# Notebook: VH and VL substitutions against a PAS domain

The target is a PAS domain S-box protein from a Deltaproteobacteria bacterium, and PAS domains are widespread sensory modules. The binder is an antibody Fv, a paired VH and VL. Structures and binding outcomes alike come from a structure prediction model; none is measured.

Target: MSSLDALRRENTELRCRLAELERALEDAAAVEQARQRVVSVVEASSQAILSTAIDGTILSWNRAAEQLYGLTSGDAVGRSHLELVPFDRLAEHREAVVRALAGEAVVLATRRRRGNGTAVTVMVMYARLADPNGKPIGISTIAHAQIGS

Starting design: VH: QVQLVQSGAEVKKPGSSVKVSCKASGGTISNSPISWVRQAPGQGLEWMGWIDPNEDYTNYAQKFQGRVIITADESSNTAYMELNSLKSEDTAVYYCAKTRDYYGGGGLIPYGFELAIWGQGTMVTVSS VL: DIVLTQTPLSLPVSLGDQASISCRSSQSFLWDKELNSVHWYLQKPGQSPKLLIYKTSNRFSGVPDRFSGSGSGTDFTLKISRVEAEDLGVYFCSQANLDSPITFGAGTKLELK

This is the structural model for those sequences.
């Protein structure tokens, strides 16, 4: 076997691996672009959107949530969702969370507290978040201010 | 730093009422909820109730429901706890206590109820 | 109502010993991290209680690093790595509840042998 034939085989193998890597990179870029589009849709919403872990830890907080609740994402993420709930609304919030984790979409007309301590009247919907296998991983809420807030 | 100064010791007869005051300094009384906690001689701590002056909302322990009234007066920067129909079992030191400044710094509601600031206590003795 | 069970109720120590105090809750609040936590207080004779540890593991301002808290679910622990004379007194745990008042444990008296 000539050394030229060995080099040609190696070149063919390298080109095949390069094509595989280029395709993997293209696939990863497409996934990232799709992910960024979902983030942009959430940030563009006029509805306040937040998500929590099972234990109520706030994990995401869009721009409309910053406006509705008067807290930046940096101040809100890591805190308990319960901290937005007035004392006389705690029991209804707990019930909504339990029902949402069981798979029910729950809608409340209720009050929340803003970062400056003032109240806001909201319509809020609770929904379960699940992983690809359907296992619950938390909840989300979508909310907007109502007149008389 | 917020400090809480309570009214002085009181001696009361059974069936009467007592009203203990709790004056804040170094901050406003309304910057976080105010709890009242009592401790009978040689005993542990017993939560009586609390007020959130910003929401004008009170919550009382069931044991004291109907006998206790907790109020706050922002103009005097003072909270009050009134206990009615006193019995000898109500002999205790009564404390007011607060979480840290909540509404002035970030507005979130302190559901942990970690009591960071305590008054000095007020001894109330109920004897015939 | 929540019941908080502290053990031991009396803990005799020598200065420099490690000390460990347990607080067990009758309920778990896994759906909310603020409720699934305890706070620890020290009350020295003739004084008001003072906050030591809040939300299970956070040392309050001015509390020495020999104090540490841990736990989750229903089981919570306060540890003192090296007991000093100023640490003597009665330790209380507490937990909040949505449906009932703040609950305190019965207390643990840390005292010299």
């Amino acid at each position: 076997m000539s050394s030229l034939d060995a080099l040609r085989r190696e070149n063919t193998e390298l080109r095949c691996r390069l094509a595989e890597l280029e395709r993997a990179l293209e696939d990863a870029a497409a996934v990232e672009q799709a992910r960024q589009r979902v983030v942009s849709v959430v940030e563009a919403s006029s509805q306040a959107i937040l998500s929590t872990a099972i234990d109520g830890t706030i994990l995401s907080w869009n721009r409309a949530a910053e406006q509705l609740y008067g807290l930046t994402s940096g101040d809100a993420v890591g805190r308990s969702h319960l901290e937005l709930v007035p004392f006389d609304r705690l029991a209804e919030h707990r019930e909504a969370v339990v029902r949402a984790l069981a798979g029910e979409a729950v809608v409340l007309a209720t009050r929340r507290r803003r970062g400056n301590g003032t109240a806001v009247t909201v319509m809020v919907m609770y929904a379960r978040l699940a992983d690809p296998n359907g296992k619950p991983i938390g909840i989300s809420t979508i909310a907007h201010a109502q007149i008389g807030s | 730093q917020v400090q809480l100064v309570q009214s002085g010791a009181e001696v009361k007869k059974p069936g009467s009422s007592v009203k203990v005051s709790c004056k804040a300094s170094g901050g406003t009384i309304s910057n976080s909820p105010i709890s009242w906690v009592r401790q009978a001689p040689g005993q542990g701590l017993e939560w009586m109730g609390w007020i959130d002056p910003n929401e004008d909302y009170t919550n009382y322990a069931q044991k004291f429901q109907g006998r206790v009234i907790i109020t706050a007066d922002e103009s005097s920067n003072t909270a009050y706890m009134e206990l009615n129909s006193l019995k000898s079992e109500d002999t205790a030191v009564y404390y007011c206590a607060k979480t840290r400044d909540y509404y002035g710094g970030g507005g979130l509601i302190p559901y942990g109820f970690e009591l960071a600031i305590w008054g000095q206590g007020t001894m109330v003795t109920v004897s015939s | 109502d929540i019941v908080l069970t502290q053990t031991p109720l009396s803990l005799p120590v020598s200065l420099g010993d490690q000390a460990s105090i347990s607080c067990r809750s009758s309920q778990s609040f896994l759906w909310d991290k603020e409720l699934n936590s305890v706070h620890w207080y020290l009350q020295k004779p003739g004084q008001s209680p003072k906050l030591l540890i809040y939300k299970t593991s956070n040392r309050f301002s001015g509390v020495p690093d020999r104090f540490s808290g841990s736990g989750s679910g229903t089981d919570f622990t306060l540890k003192i790595s090296r007991v000093e004379a100023e640490d003597l007194g009665v330790y209380f745990c507490s937990q909040a509840n949505l449906d009932s008042p703040i609950t305190f444990g019965a207390g643990t008296k840390l005292e010299l042998k």

Residues are numbered sequentially along each chain, not by an antibody scheme.

In the starting pose, target Phe87, on a loop, is the hub. VH Pro33 (CDR-H1), Trp50, Asp52, Glu55 and Tyr57 (CDR-H2), and Ile109, Tyr111 and Phe113 (CDR-H3) all pack against it. Glu55 also forms a salt bridge with target Arg113. VH Leu108 covers target Leu71, Arg79 and Glu83. On the VL side, Lys33 (CDR-L1) hydrogen-bonds near target Asp55 and Gly78, while Leu98 and Asp99 (CDR-L3) meet target Arg94, Asp99 through a salt bridge. This design is the first reference.

## Trial 1: VH p.Tyr102Ser/p.Leu108Trp/p.Ile109Tyr with VL p.Glu34Phe

Following these four substitutions, the modelled binder–target complex shows essentially unchanged binding, and the reference stays. In CDR-H3, Trp108 keeps Leu108's contacts and adds target Ala76 and Leu84, while Tyr109 keeps Phe87 and Arg113 but leaves Glu83. Ser102, like Tyr102, has no firm contact. In CDR-L1, Phe34 removes a negative charge near target Glu83 and reaches Thr57, Arg79 and Ser80, but neighbouring Lys33 loses its hydrogen bond to the backbone of Gly78. The gains and losses may simply offset each other.

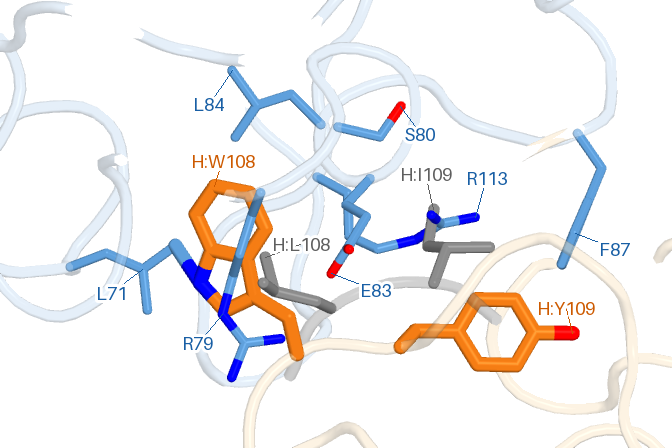
Close-up of VH p.Leu108Trp/p.Ile109Tyr, old side chains gray and new ones orange, with target Leu71, Arg79, Ser80, Glu83, Leu84, Phe87 and Arg113 in blue. Throughout, dashed lines are the polar contacts of just the one model drawn; only those that persist from model to model count as bonds in the text.

## Trial 2: VL p.Leu30Thr/p.Asp99Trp

Scoring this pair suggests poorer predicted binding to the target; the reference stays. Asp99 holds target Arg94 by a salt bridge. Trp99 instead packs on Ala91 and Arg94, and Leu98 beside it lets go of Arg94. Position 30, in CDR-L1, only grazes target Ile54 and Asp55 before and after. Trading a charge pair for a neutral ring may contribute to the loss, but the trial doesn't separate the two substitutions.

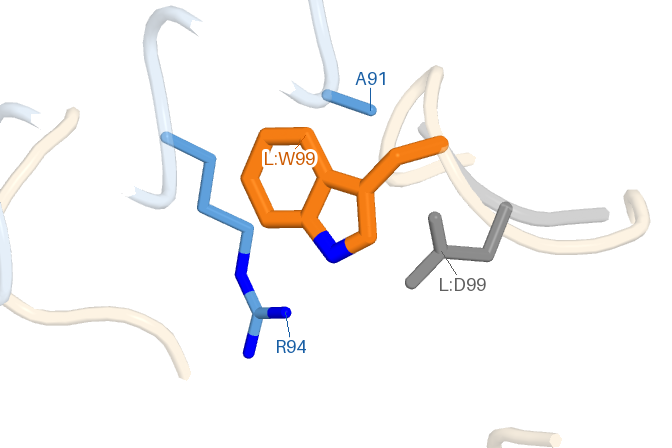
Close-up of VL p.Asp99Trp with target Ala91 and Arg94.

## Trial 3: VH p.Leu108Asn/p.Phe113Asn

If I had to sum up this pair's predicted binding in a word, it'd be worse, so the reference stays. Asn108 hydrogen-bonds to target Arg79 but gives up Leu71 and Glu83. Asn113 loses Phe113's packing on target Phe87. Tyr111 also drops its hydrogen bond to the backbone of Val85. Two small polar side chains probably cover this partly greasy surface less well than leucine and phenylalanine.

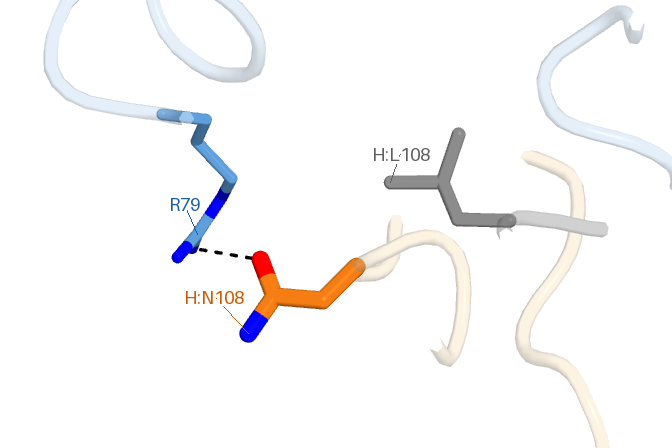
Close-up of VH p.Leu108Asn, the old binder laid onto the new pose, with target Arg79.

## Trial 4: VH p.Tyr103Gln with VL p.Leu30Ala

Adding this pair to the binder should make binding no different, by prediction, and the reference stays. Tyr103, in CDR-H3, packs on target Arg113; Gln103 has no steady partner. Ala30 grazes Ile54 and Asp55 just as Leu30 does. The Tyr103 contact therefore seems to carry little weight, unless the other substitution hides a cost.

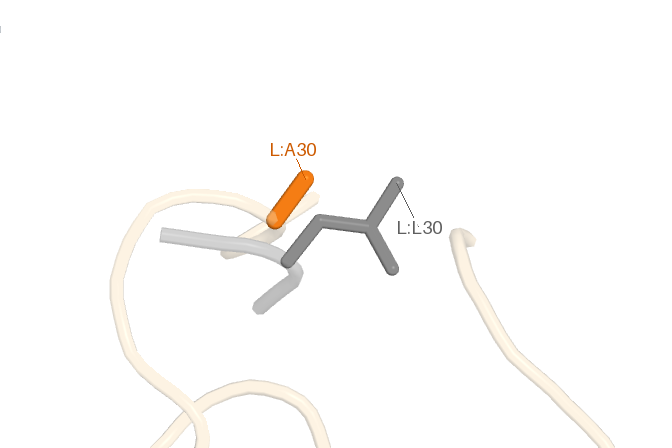
Close-up of VL p.Leu30Ala, with no target residue close enough to be drawn.

## Trial 5: VH p.Tyr111Trp with VL p.Leu98Ser

Following this pair, the predicted complex shows unchanged binding; the reference stays. Tyr111 packs on target Leu82, Phe87 and Leu90. Trp111 keeps Phe87, adds Pro86 and hydrogen-bonds to the backbone of Leu82. Ser98 still touches Leu90 and Arg94. VH Pro33 and Asp52 move off Phe87, while VL Pro101 moves onto it. One large aromatic side chain replaces another here, which may be why little changes.

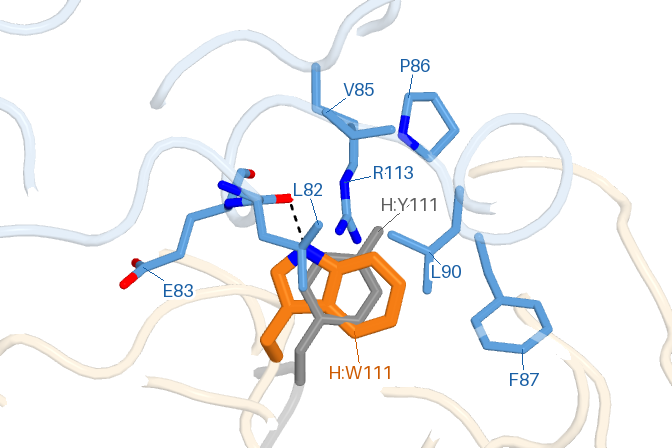
Close-up of VH p.Tyr111Trp with target Leu82, Glu83, Val85, Pro86, Phe87, Leu90 and Arg113.

## Trial 6: VH p.Tyr102Gln/p.Gly107Ile/p.Tyr111Glu with VL p.Asp99Arg

Scoring these four suggests far poorer binding to the target, and the reference stays. The model gives no placement reliable enough to read new contacts from. In the reference, Tyr111 sits among nonpolar residues and Asp99 pairs with target Arg94. Glu111 would put a charge in the first setting, and Arg99 would set like charge against like in the second. Either could hurt, but the four are not separated.

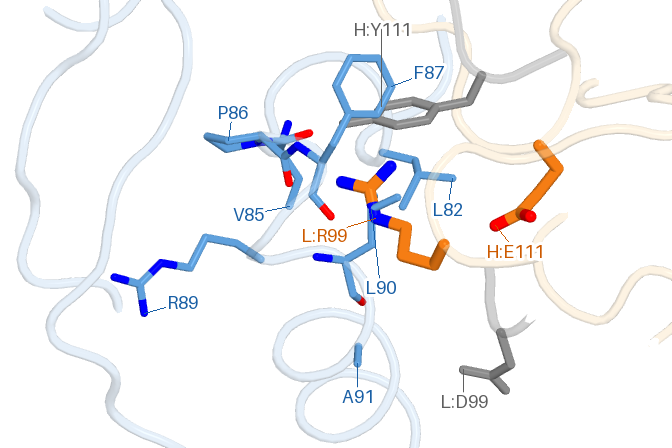
Close-up of VH p.Tyr111Glu and VL p.Asp99Arg, the variant laid onto the earlier design's pose, with target Leu82, Val85, Pro86, Phe87, Arg89, Leu90 and Ala91.

## Trial 7: VH p.Glu55Arg/p.Tyr102Leu/p.Gly106Trp/p.Ile109Ser

If I had to sum up these four in a word, it'd be worse, by a large predicted margin. The reference stays, and again the new interface can't be read with confidence. Glu55 forms the salt bridge with target Arg113, so Arg55 would replace attraction with repulsion, a likely contributor. Trp106 also brings bulk where Gly106 only skims Leu71 and Gly115, and Ser109 shrinks a nonpolar contact. No single culprit can be named.

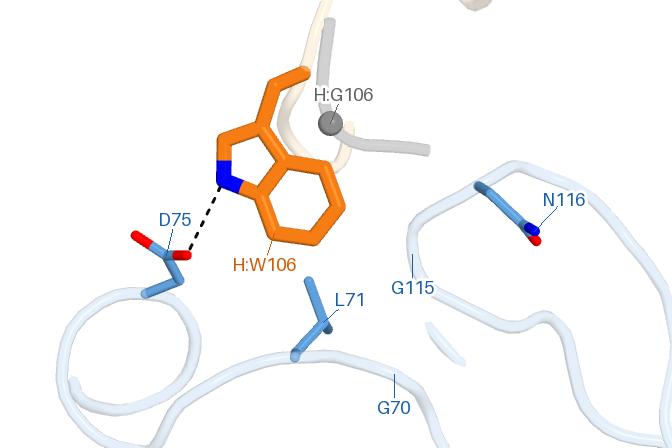
Close-up of VH p.Gly106Trp with target Gly70, Leu71, Asp75, Gly115 and Asn116.

## Trial 8: VH p.Ile109Leu/p.Tyr111Pro

Adding this pair should make binding no different, according to the model; the reference stays. That is surprising, because Leu109 keeps only a light touch on target Glu83 and Pro111 has no steady contact at all. Leu108 shifts from Arg79 to Arg113 and Gly115, which may compensate. The VL Asp99 salt bridge with Arg94 also disappears, so it doesn't look indispensable.

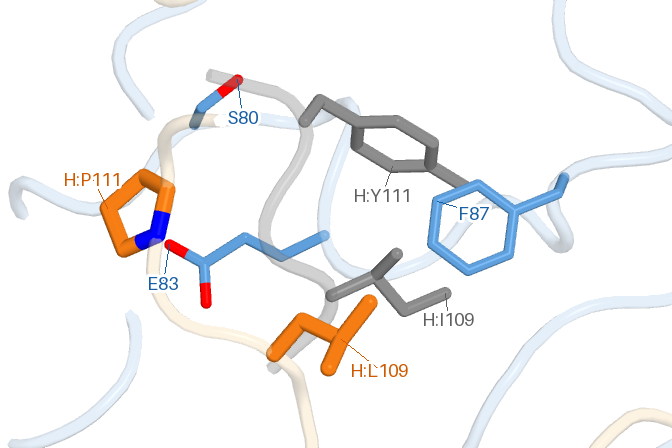
Close-up of VH p.Tyr111Pro/p.Ile109Leu, the old binder laid onto the new pose, with target Ser80, Glu83 and Phe87.

## Trial 9: VH p.Gly107Glu/p.Phe113Val

Following this pair, the modelled complex shows impaired binding, and the reference stays. Gly107 lies lightly along target residues Arg113 to Gly117; Glu107 has no steady contact there. Val113 loses Phe113's packing on Phe87, and Tyr111 loses its hydrogen bond to the backbone of Val85. Valine's smaller side chain may not fill the phenylalanine's place, though Glu107 could share the blame.

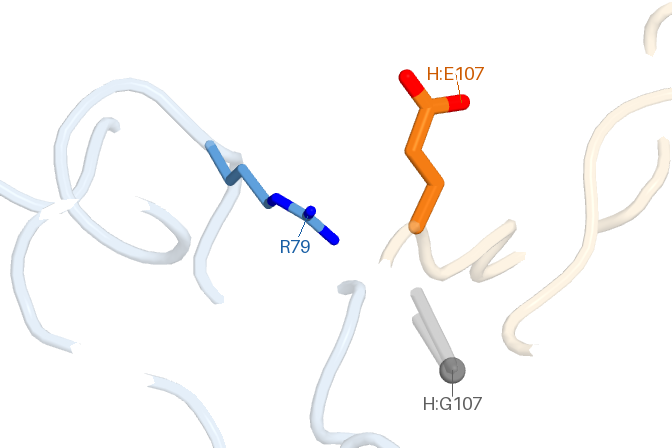
Close-up of VH p.Gly107Glu, the old binder laid onto the new pose, with target Arg79.

## Trial 10: VH p.Tyr57Lys/p.Gly106Lys with VL p.Leu30Tyr/p.Asp99Ile

Scoring these four suggests far poorer predicted binding, so the reference stays. No dependable pose emerges. Tyr57 packs on target Phe87 and Asp88 in the reference; Lys57 would lack its aromatic ring. Ile99 cannot form Asp99's salt bridge with Arg94. These are plausible costs, but the result belongs to the whole set.

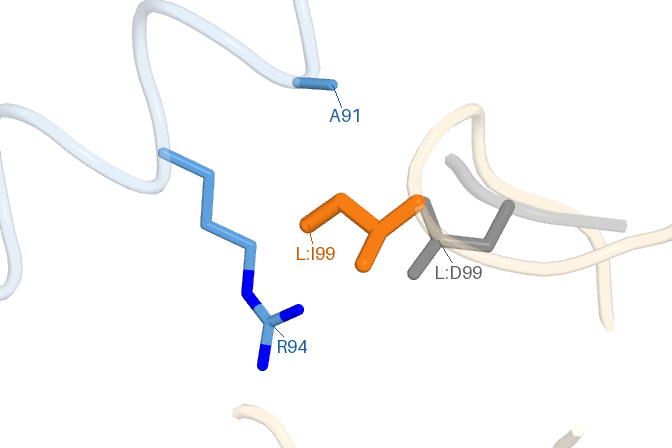
Close-up of VL p.Asp99Ile with target Ala91 and Arg94.

## Trial 11: VH p.Tyr57Ala/p.Ile109Val/p.Tyr111Glu/p.Phe113Tyr

If I had to sum up these four in a word, it'd be worse, and the predicted drop is large. The reference stays, with no trustworthy new contacts to describe. Ala57 removes an aromatic side chain from beside Phe87, and Glu111 again places a charge near Leu82 and Leu90. Those two changes look the most costly chemically, but Val109 and Tyr113 arrive with them.

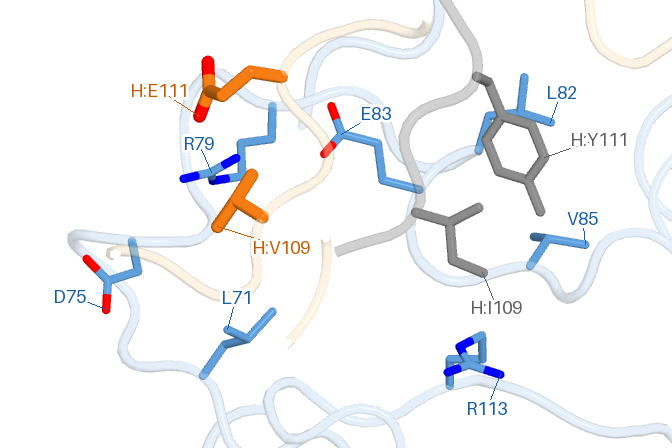
Close-up of VH p.Tyr111Glu/p.Ile109Val, the variant laid onto the earlier design's pose, with target Leu71, Asp75, Arg79, Leu82, Glu83, Val85 and Arg113.

## Trial 12: VH p.Tyr57Val/p.Leu108Arg with VL p.Leu30Pro/p.Leu98Lys

Adding these four should make binding weaker, by prediction, and the reference stays. The binder shifts on the target. Val57 keeps Asp88 but loses Phe87, while Lys98 only skims Ala91 and Arg94. Arg108 trades leucine's packing for a positive charge near target Arg79, and that repulsion is a likely part of the loss. Lys33 gains a hydrogen bond to Thr57, which evidently doesn't make up the difference.

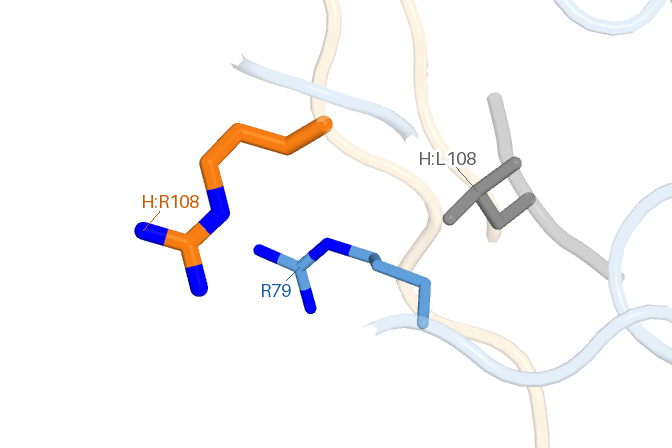
Close-up of VH p.Leu108Arg, the old binder laid onto the new pose, with target Arg79.

## Trial 13: VH p.Tyr102Ser/p.Tyr103Asn/p.Pro110Ser with VL p.Ser100Met

Following these four, the predicted complex shows improved binding, and this design becomes the reference. Ser102 now hydrogen-bonds to target Arg79 through its backbone, and to Arg79 and Glu83 through its side chain. Asn103 gives up packing on Arg113 but hydrogen-bonds to the backbone of Gly115. Ser110 and Met100 make no steady contact. Small polar side chains seem to suit this polar edge, although Ser102 found no such bonds in Trial 1. The Asp99–Arg94 salt bridge is lost without an overall penalty.

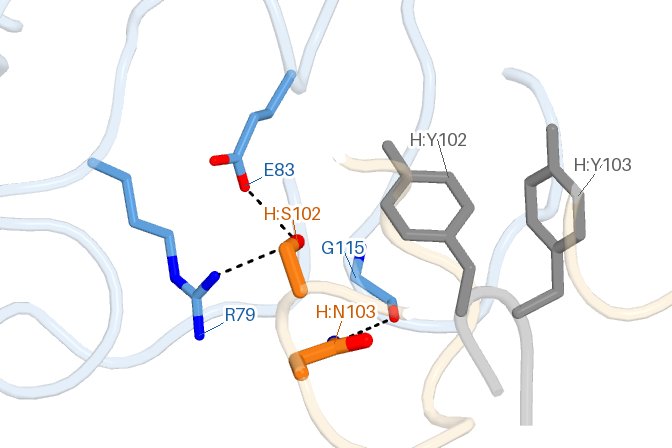
Close-up of VH p.Tyr103Asn/p.Tyr102Ser, the old binder laid onto the new pose, with target Arg79, Glu83 and Gly115.

## Trial 14: VH p.Pro33Val/p.Asp52Asn

Scoring this pair suggests better predicted binding to the target, so it too is carried forward as the reference. In the Trial 13 pose, Pro33 has no firm contact and Asp52 only skims target Arg113. Val33 and Asn52 both pack on Phe87, and VL Leu98 gains Leu82. Fuller cover of the Phe87 hub probably helps; how much each substitution adds is unknown.

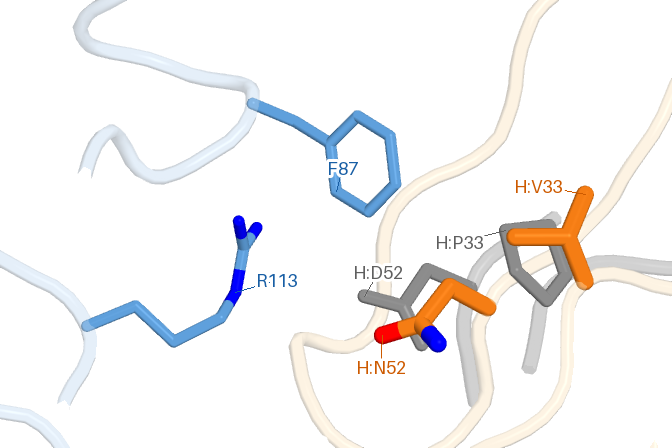
Close-up of VH p.Asp52Asn/p.Pro33Val with target Phe87 and Arg113.

## Trial 15: VH p.Asn54Lys/p.Gly107Asp/p.Tyr111Phe with VL p.Leu98Val

If I had to sum up these four in a word, it'd be worse, again by a large predicted margin; the Trial 14 design stays the reference. Lys54 loses Asn54's hydrogen bond to the backbone of Gly117, and Ser102 loses all its hydrogen bonds. Phe111 keeps Leu82, Phe87 and Leu90 but not Tyr111's hydrogen bonds to Arg113 and the backbone of Val85. Asp107 does gain a backbone-to-backbone hydrogen bond with Gly115. The broad loss of polar contacts may explain the drop, without singling out one substitution.

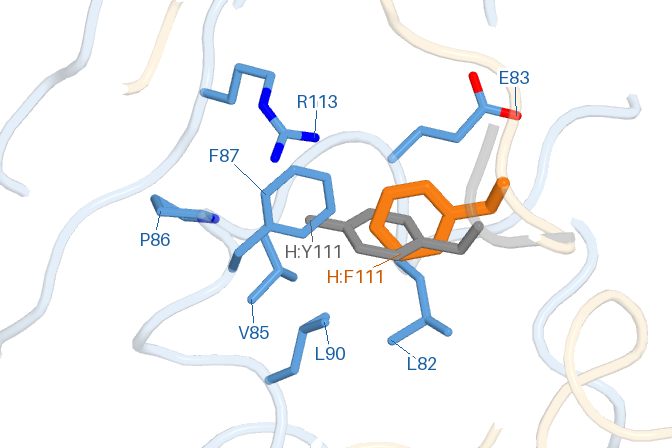
Close-up of VH p.Tyr111Phe with target Leu82, Glu83, Val85, Pro86, Phe87, Leu90 and Arg113.

## Trial 16: VH p.Glu55Val with VL p.Leu30Val

Adding this pair should make binding much weaker, the model predicts, and the reference stays. Glu55 packs on target Pro86 and Phe87, hydrogen-bonds to the backbone of Phe87 and forms the salt bridge with Arg113. Valine can do neither of the last two. Since Leu30 merely grazes Asp55, the loss of Glu55 is the likelier cause, though no reliable pose confirms it.

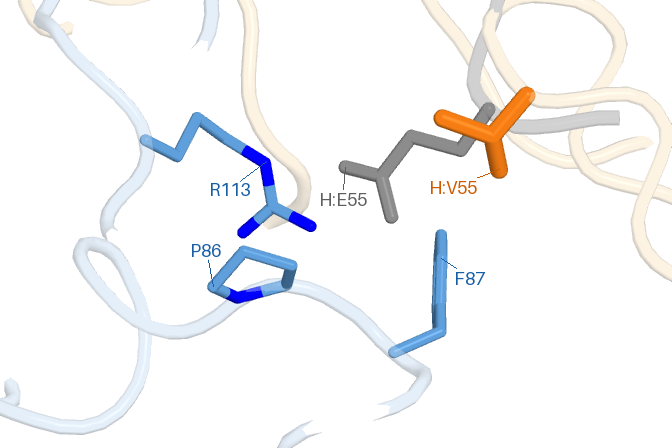
Close-up of VH p.Glu55Val, the variant laid onto the earlier design's pose, with target Pro86, Phe87 and Arg113.

## Trial 17: VH p.Tyr111Met with VL p.Leu98Lys

Following this pair, the modelled complex shows improved binding, and the design becomes the reference. Met111 keeps Tyr111's packing on Leu82, Glu83, Phe87 and Leu90 while losing its hydrogen bonds to Arg113 and the backbone of Val85. Lys98 leaves Leu82 and Leu90 to pack on Arg94, despite the like charge. Nearby, VL Asp32 forms a salt bridge with Arg94, and Met100 reaches Leu90. Methionine's flexible, nonpolar side chain plausibly suits this patch, but the share due to Lys98 is unresolved.

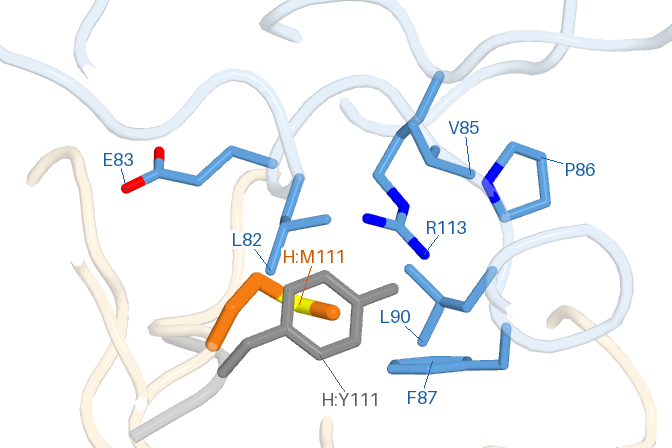
Close-up of VH p.Tyr111Met with target Leu82, Glu83, Val85, Pro86, Phe87, Leu90 and Arg113.

## The best design

The Trial 17 design is the overall best, with predicted binding far better than the start. It combines the substitutions of Trials 13, 14 and 17.

Final design: VH: QVQLVQSGAEVKKPGSSVKVSCKASGGTISNSVISWVRQAPGQGLEWMGWINPNEDYTNYAQKFQGRVIITADESSNTAYMELNSLKSEDTAVYYCAKTRDSNGGGGLISMGFELAIWGQGTMVTVSS VL: DIVLTQTPLSLPVSLGDQASISCRSSQSFLWDKELNSVHWYLQKPGQSPKLLIYKTSNRFSGVPDRFSGSGSGTDFTLKISRVEAEDLGVYFCSQANKDMPITFGAGTKLELK

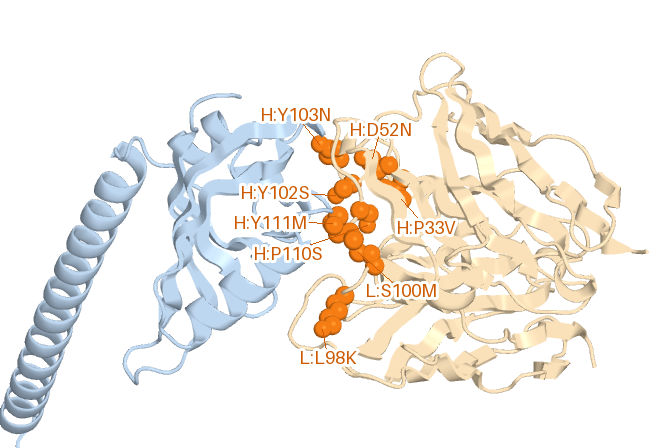
The whole final complex, target pale blue and binder pale orange, with the side chains that differ from the start as orange spheres.

## What this target wants from a binder

The predictions favor a VH that closes around target Phe87. Val33, Trp50, Asn52, Tyr57, Ile109, Met111 and Phe113 all pack there. No replacement tried at Tyr57 or Phe113 comes out ahead, though each was tested in company. Position 111 favors a nonpolar side chain, with methionine in the best design; tryptophan and proline are neutral in their pairs, and both sets containing glutamate fare far worse.

Glu55 is best kept acidic to face target Arg113: the sets with arginine and valine there both fall sharply. Position 108 favors a nonpolar side chain, since tryptophan is tolerated while asparagine and arginine appear only in weaker designs. Small polar residues at 102 and 103 do well when they reach Arg79, Glu83 and Gly115. Larger side chains at Gly106 and Gly107 are best avoided, as every set containing one is predicted to bind worse.

On VL, Lys33 anchors the edge around Asp55 and Gly78, and an acid near target Arg94 appears useful, supplied by Asp32 in the best design. Lysine at 98 depends on its surroundings, sitting in one weaker design and in the best one. Leu30 touches little, and no change there brings a gain.